The starting design is a 67-residue minibinder that sits against an ASCH domain-containing protein from Moraxellaceae, resting one helix and the edge of a strand on the target's strands and a proline-rich loop. All structures and all effects on binding described here come from a prediction model; none has been measured in a laboratory.

Target sequence: MSYWHWYYQAKKTATCTALAWHLEDPLPPVGSLQIITDSHQQPACIIQNTAQFIIRYCDVDADLARQEGEGDLSLDYWQIGHKDFFGRQHCFDPEMWLIFEKFKVIKVL

Starting design: QPLPPDEAELLVYDRRGRLIGEIVNPRVARALREVFRDFAVRPGERVPVKLNDGSHRRVLVYVALRQ

A model of the two together, with the target as the first chain:
């Protein structure tokens, strides 16, 4: 669901996953760092978490879809792609809860 | 305030405070030391970091410069 070079270009500043897949995991605190790898598994950048929250799939708006940085950045593209992805996992429901995490790149490797 | 040497060890702790490893990748270690210097992180301070495990699952750990 993410491409490392979109982090460089600041086109991707958010990501999401299904809340149900992480119910027993603690959320990382705001300010936590993450190492992002490229398509060859090589470290590419360090990002810092700036916000995290839960939201229903159906409540994701165009601004949040744009921040996830996929395709043409439209809400329609985001909705189609995520419906297909969660549908293949047999968990899609338009009211399913997602974890969204916002971030910024603080170091390029 | 002086920063640790370029080769200072970066120790990895779990959320319960147990030492579980070390950052050994040279590019990652250099970049983390630079970030820690820029944020004025002191030796022994534990910084939350999400790392990939061997299964591509991201896990929350705490990284500190060895004192």
């Amino acid at each position: 669901m993410s491409y490392w070079h979109w982090y460089y270009q600041a086109k991707k500043t958010a990501t999401c996953t299904a809340l149900a897949w992480h119910l027993e995991d603690p959320l990382p605190p705001v300010g936590s760092l993450q190492i992002i790898t490229d398509s060859h598994q090589q470290p590419a950048c360090i990002i810092q978490n700036t916000a995290q929250f839960i939201i229903r799939y159906c409540d994701v708006d165009a601004d949040l879809a744009r921040q996830e940085g996929e395709g043409d950045l439209s809400l329609d593209y985001w909705q189609i792609g995520h419906k297909d992805f969660f549908g293949r996992q047999h968990c899609f429901d338009p009211e399913m809860w997602l974890i969204f995490e916002k971030f910024k790149v603080i170091k390029v490797l | 305030q002086p920063l640790p040497p370029d080769e200072a060890e970066l120790l990895v702790y779990d959320r319960r405070g147990r030492l579980i490893g070390e950052i050994v990748n040279p590019r990652v270690a250099r970049a983390l030391r630079e970030v820690f210097r820029d944020f004025a992180v002191r030796p022994g301070e534990r910084v939350p970091v999400k790392l990939n495990d061997g299964s591509h699952r991201r896990v929350l750990v705490y990284v500190a410069l060895r004192q």

In the binder's helix 1, V28, A31, L32, V35 and F39 lay nonpolar surface on the target's P43, I35, L109, I46, I106, K107 and Q48. E34 forms a salt bridge with target K107, and R27 hydrogen-bonds to the backbone of target L109. In strand 3, V47 and V49 cover target L33, P48 meets target P29 and S32, and K50 pairs with target E101, contacts P28 and Q34, and shares a backbone hydrogen bond with L33. L60, in strand 4, rests on target P28, and R15, in a loop, on target P26.

What does N25H do, in the loop just before helix 1? Predicted affinity is essentially unchanged, so the best design so far is still the starting one. N25 only grazes target P43, while H25 rests on it more firmly. One extra contact with a single proline is probably too little to matter.

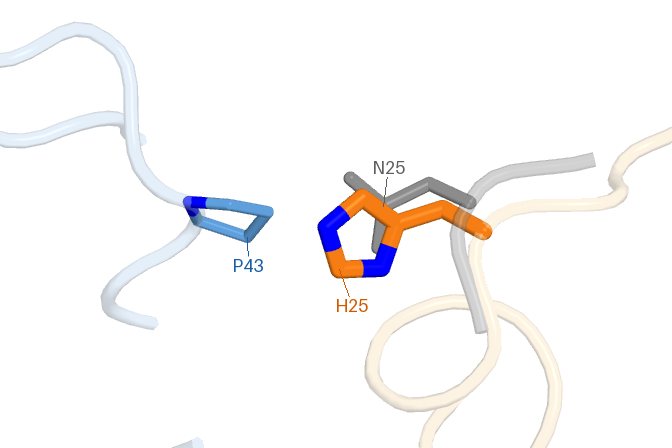
N25H, with the old side chain in gray, the new one in orange and the target's P43 in blue. Dashes in these pictures mark polar contacts in a single prediction; the description keeps to bonds found in a majority of the models.

What if R27H+V47A+L60N are made together, touching helix 1, strand 3 and strand 4? Predicted affinity is far lower, and the best design so far stays in place. The model finds no dependable placement for this variant, so its contacts cannot be compared. The originals give a hydrogen bond to L109's backbone and nonpolar cover for target L33 and P28. Smaller A47 and polar N60 probably offer those nonpolar residues less, but the three replacements cannot be separated.

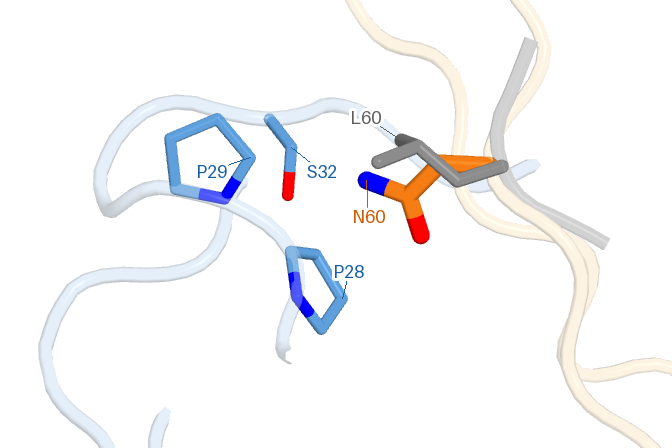
L60N, laid onto the earlier design's pose, near the target's P28, P29 and S32.

How does the pair R27S+V49L fare, one replacement in helix 1 and one in strand 3? By the score it is neither superior nor inferior, and it is not carried forward. S27 loses the hydrogen bond to L109's backbone and merely grazes target P43 and L109. L49 keeps target L33 and adds I35, while the binder's R58 gains a salt bridge with target E101. These changes may offset one another, or each may count for little.

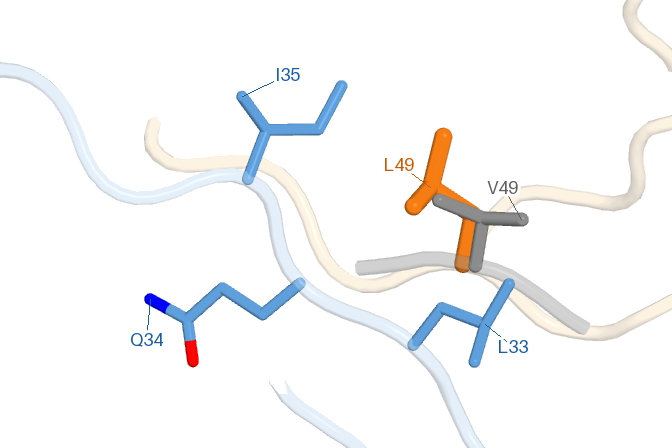
V49L, beside the target's L33, Q34 and I35.

What follows from K50R, in strand 3? The replacement is predicted neither to strengthen nor to weaken binding appreciably, so K50 stays. R50 keeps the salt bridge with target E101, the contacts with P28 and Q34, and the backbone hydrogen bond with L33, adding another with I35. Both side chains are long and positively charged, which likely explains why either serves opposite a glutamate.

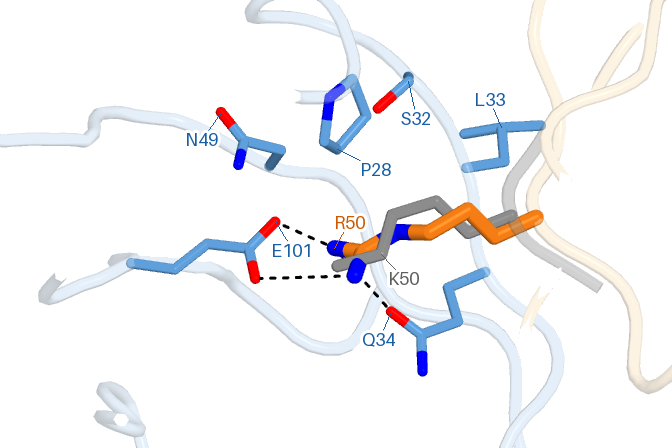
K50R, among the target's P28, S32, L33, Q34, N49 and E101.

And V35I+F39W, two replacements in helix 1? Together they are predicted to strengthen binding, and both are carried forward. I35 keeps target I106 and K107 and adds L33 and I46. W39 keeps Q48 and gains L33, though it gives up I106. A31 shifts from target L109 to K107, and V47 loses its hold on L33. Larger nonpolar side chains plausibly suit this greasy patch, but the pair does not show which one matters more.

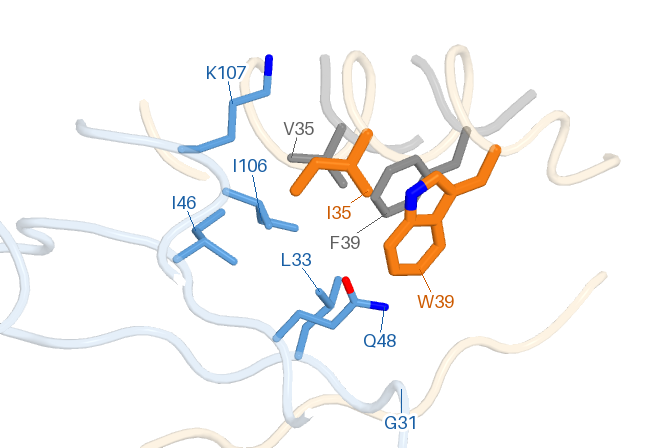
V35I and F39W, with the target's G31, L33, I46, Q48, I106 and K107.

What does H56R do, in the loop between strands 3 and 4? Predicted affinity hardly moves, and the best design so far keeps H56. The histidine only brushes target Q41, and the arginine makes no lasting contact with the target. With so little contact to lose, a small effect is unsurprising.

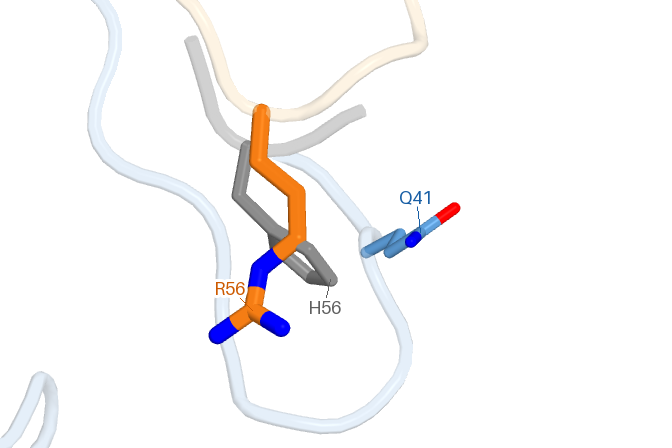
H56R, near the target's Q41.

Now A31Y+N52Y: what do two tyrosines do, one in helix 1 and one in strand 3? Predicted affinity decreases sharply, and neither is kept. No reliable placement emerges, so there are no new contacts to read. Before the change, A31 lies against target K107 and N52 just grazes T37. A tyrosine is much bulkier than an alanine and may not fit between the helix and the target, though N52Y could share the blame.

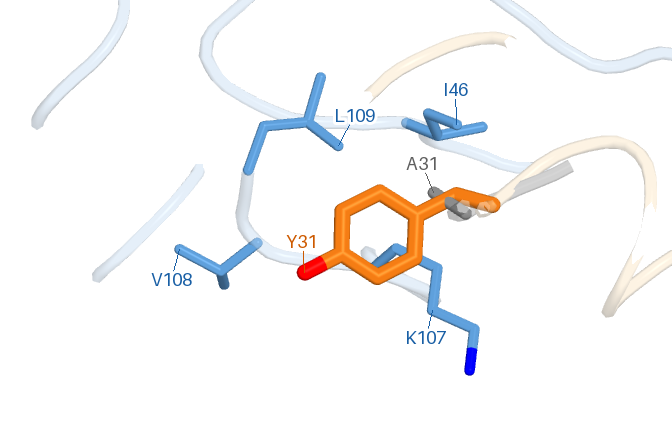
A31Y, near the target's I46, K107, V108 and L109.

What becomes of the design with R15L+V47G+V49T, one replacement in a loop and two in strand 3? The variant is far inferior by the score, and the best design so far stands. Again the model settles on no trustworthy pose. V49 had covered target L33 and I35, V47 had lightly touched L33, and R15 had lightly touched P26. Glycine and threonine offer less nonpolar surface than valine, a likely handicap here, but the bundle hides each share.

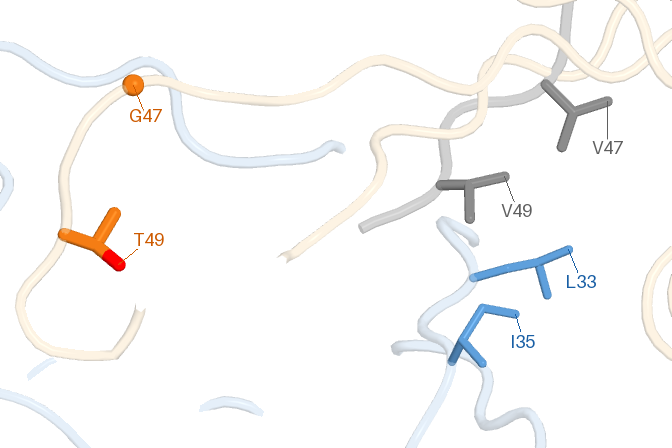
V49T and V47G, laid onto the earlier design's pose, near the target's L33 and I35.

What does V49F do on its own, in strand 3? It is predicted to boost binding, and F49 joins the best design so far. Residue 49 still covers target L33 and I35, now with a larger, aromatic side chain, whose extra nonpolar surface is the likely benefit. Elsewhere, R15 gains a salt bridge with target D25, W39 reaches I106 and H56 meets W21, while the binder's I35 lets go of L33.

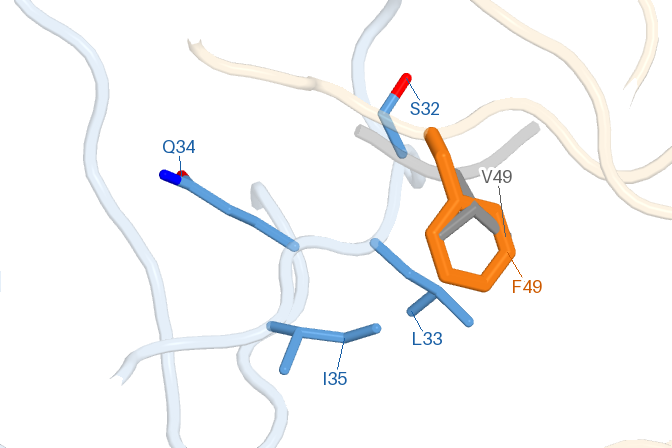
V49F, beside the target's S32, L33, Q34 and I35.

How does A31R+K50E change the picture, in helix 1 and strand 3? Predicted affinity is far lower, and both originals remain. The binder has no credible placement in this variant. A31 had rested on target K107, and K50 had formed a salt bridge with E101. Each replacement sets a charge near one of the same sign, arginine by lysine and glutamate by glutamate, so repulsion is a reasonable suspicion for either or both.

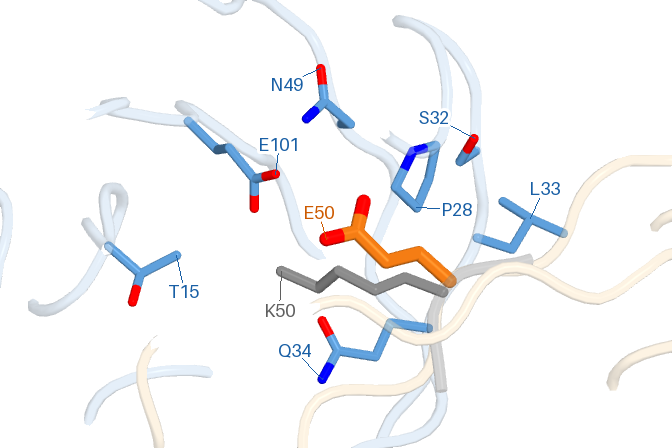
K50E, laid onto the earlier design's pose, among the target's T15, P28, S32, L33, Q34, N49 and E101.

What about N52D+R57A+L60F, in strand 3, the neighboring loop and strand 4? Predicted affinity increases, and all three are carried forward. D52 grazes target Q34 just as N52 did. R57 had only skimmed W21, H22 and D25, and A57 touches nothing steadily. F60 keeps target P28 and P29 and adds L27. R27 regains its hydrogen bond to L109's backbone, while R15's salt bridge with D25, K50's hydrogen bond to Q34 and H56's contact with W21 disappear. The larger aromatic ring on the prolines is the likeliest source of the gain, though the trio leaves this unproven.

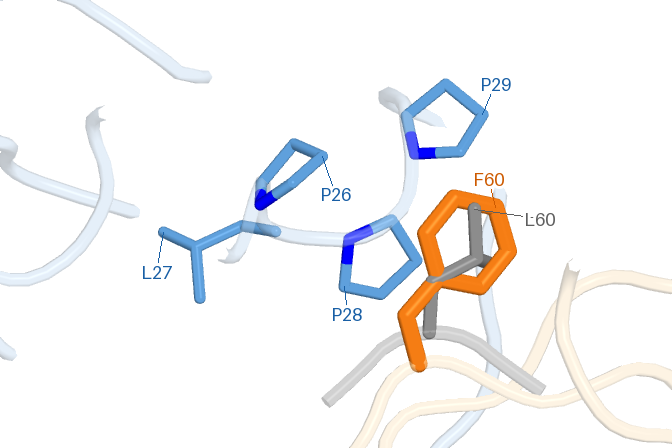
L60F, near the target's P26, L27, P28 and P29.

What does R27Q do alone, in helix 1? Predicted affinity stays about level, and R27 remains. The arginine hydrogen-bonds to the backbone of target L109 and rests on that residue; the glutamine only grazes it. Losing this contact appears to cost little, perhaps because the rest of the interface carries most of the binding.

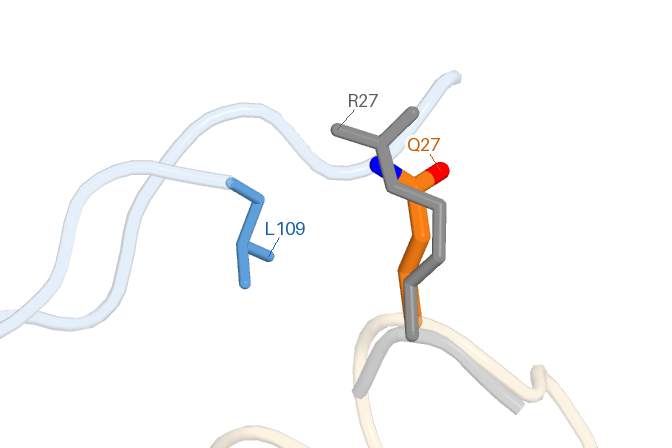
R27Q, near the target's L109.

What if R27S is joined by F60T in strand 4? The pair is predicted to weaken binding, and the best design so far is unchanged. S27 just skims target L109. T60 holds P28 but loses L27 and P29, R15 lets go of P26, and H56 picks up W21. Since R27Q alone changes little, the smaller, more polar threonine is the likelier cause, but R27S is not cleared.

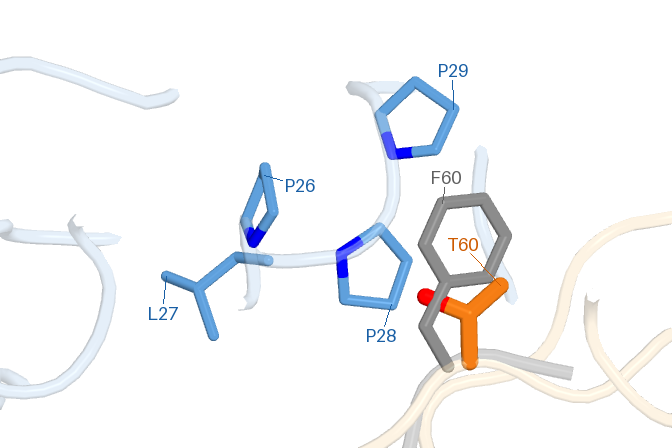
F60T, near the target's P26, L27, P28 and P29.

And F49I+K50Q+L51A, three neighbors in strand 3? Predicted affinity drops heavily, and none is kept. I49 still covers target L33 and I35. Q50 keeps P28, Q34 and the backbone hydrogen bond with L33, and adds one with I35, but the salt bridge with E101 is gone. L51 has no steady target contact, and A51 only brushes I35. V28 loses I35, W39 loses I106, and R15 trades P26 for a salt bridge with D25. An uncharged glutamine cannot answer the glutamate's charge, which may be part of the cost.

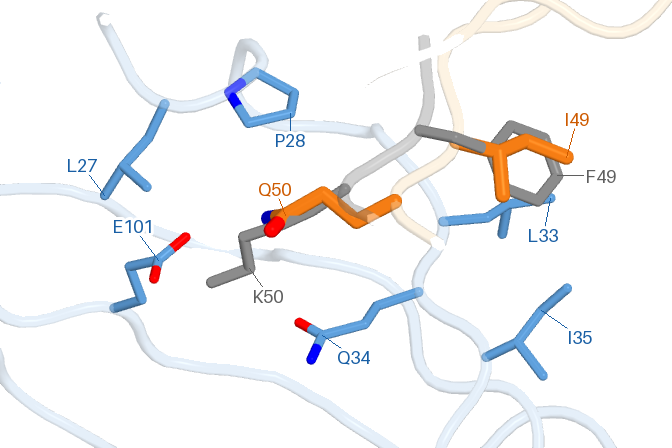
K50Q and F49I, among the target's L27, P28, L33, Q34, I35 and E101.

What does F49A+K50E+F60T do, across strands 3 and 4? By the score this variant is far inferior, and the best design so far holds. A49 covers L33 but not I35, and T60 only grazes P28. E50 keeps P28, Q34 and the backbone hydrogen bond with L33 but has no salt bridge with E101, while R15 loses P26. Less nonpolar cover and two facing negative charges both plausibly hurt, in unknown proportion.

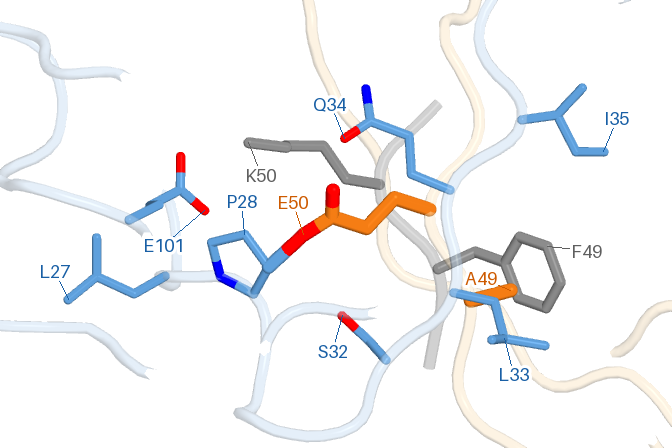
K50E and F49A, among the target's L27, P28, S32, L33, Q34, I35 and E101.

What does L32I do, in helix 1? Predicted affinity is nearly identical, so L32 stays. The leucine rests on target I46; the isoleucine only lightly touches I46 and I35, while the binder's I35 regains L33. The two side chains are equally nonpolar and alike in size, which fits so small an effect.

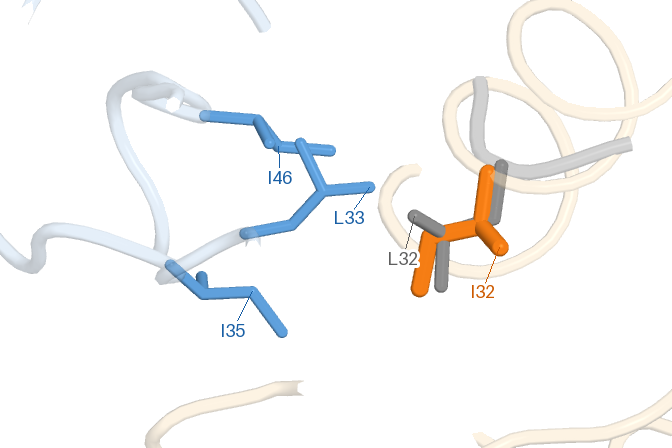
L32I, near the target's L33, I35 and I46.

The overall best is therefore the design carrying V35I+F39W+V49F+N52D+R57A+L60F, and its predicted affinity is far higher than that of the starting design.

Final design: QPLPPDEAELLVYDRRGRLIGEIVNPRVARALREIFRDWAVRPGERVPFKLDDGSHARVFVYVALRQ

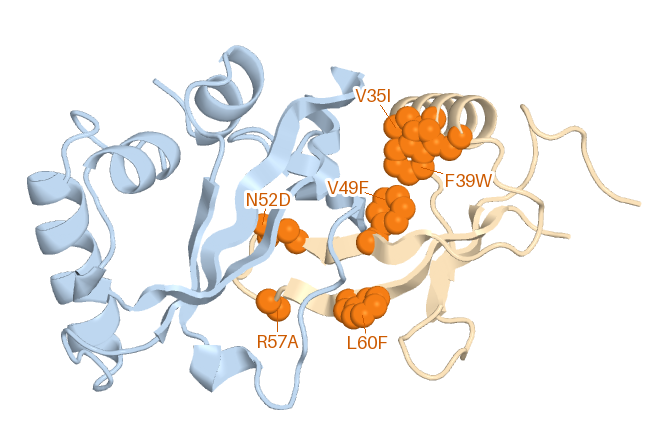
The whole final complex, with the target in pale blue, the binder in pale orange and the side chains that differ from the start as orange spheres.

What, then, does this target want from a binder? The predictions favor broad nonpolar cover on its strands. At position 49, facing target L33 and I35, phenylalanine is the clearest gain, because it was tried alone; leucine is tolerated, while threonine, isoleucine and alanine appear only in bundles that fare far worse. In helix 1, I35 and W39 suit the surface around L33, I46, Q48, I106 and K107, as a pair.

On the loop at L27, P28 and P29, position 60 seems to want a large nonpolar side chain, ideally aromatic. Asparagine and threonine occur only in losing variants, always with company.

Position 50 should stay positive opposite E101: lysine and arginine score alike, while glutamate and glutamine turn up only in heavy losses, again in bundles. A small residue at 31, beside K107, looks prudent, since tyrosine and arginine both come with collapsed predictions. E34's salt bridge with K107 is worth keeping, though it was never tested. Position 27 is forgiving, and positions 25 and 56 offer little leverage.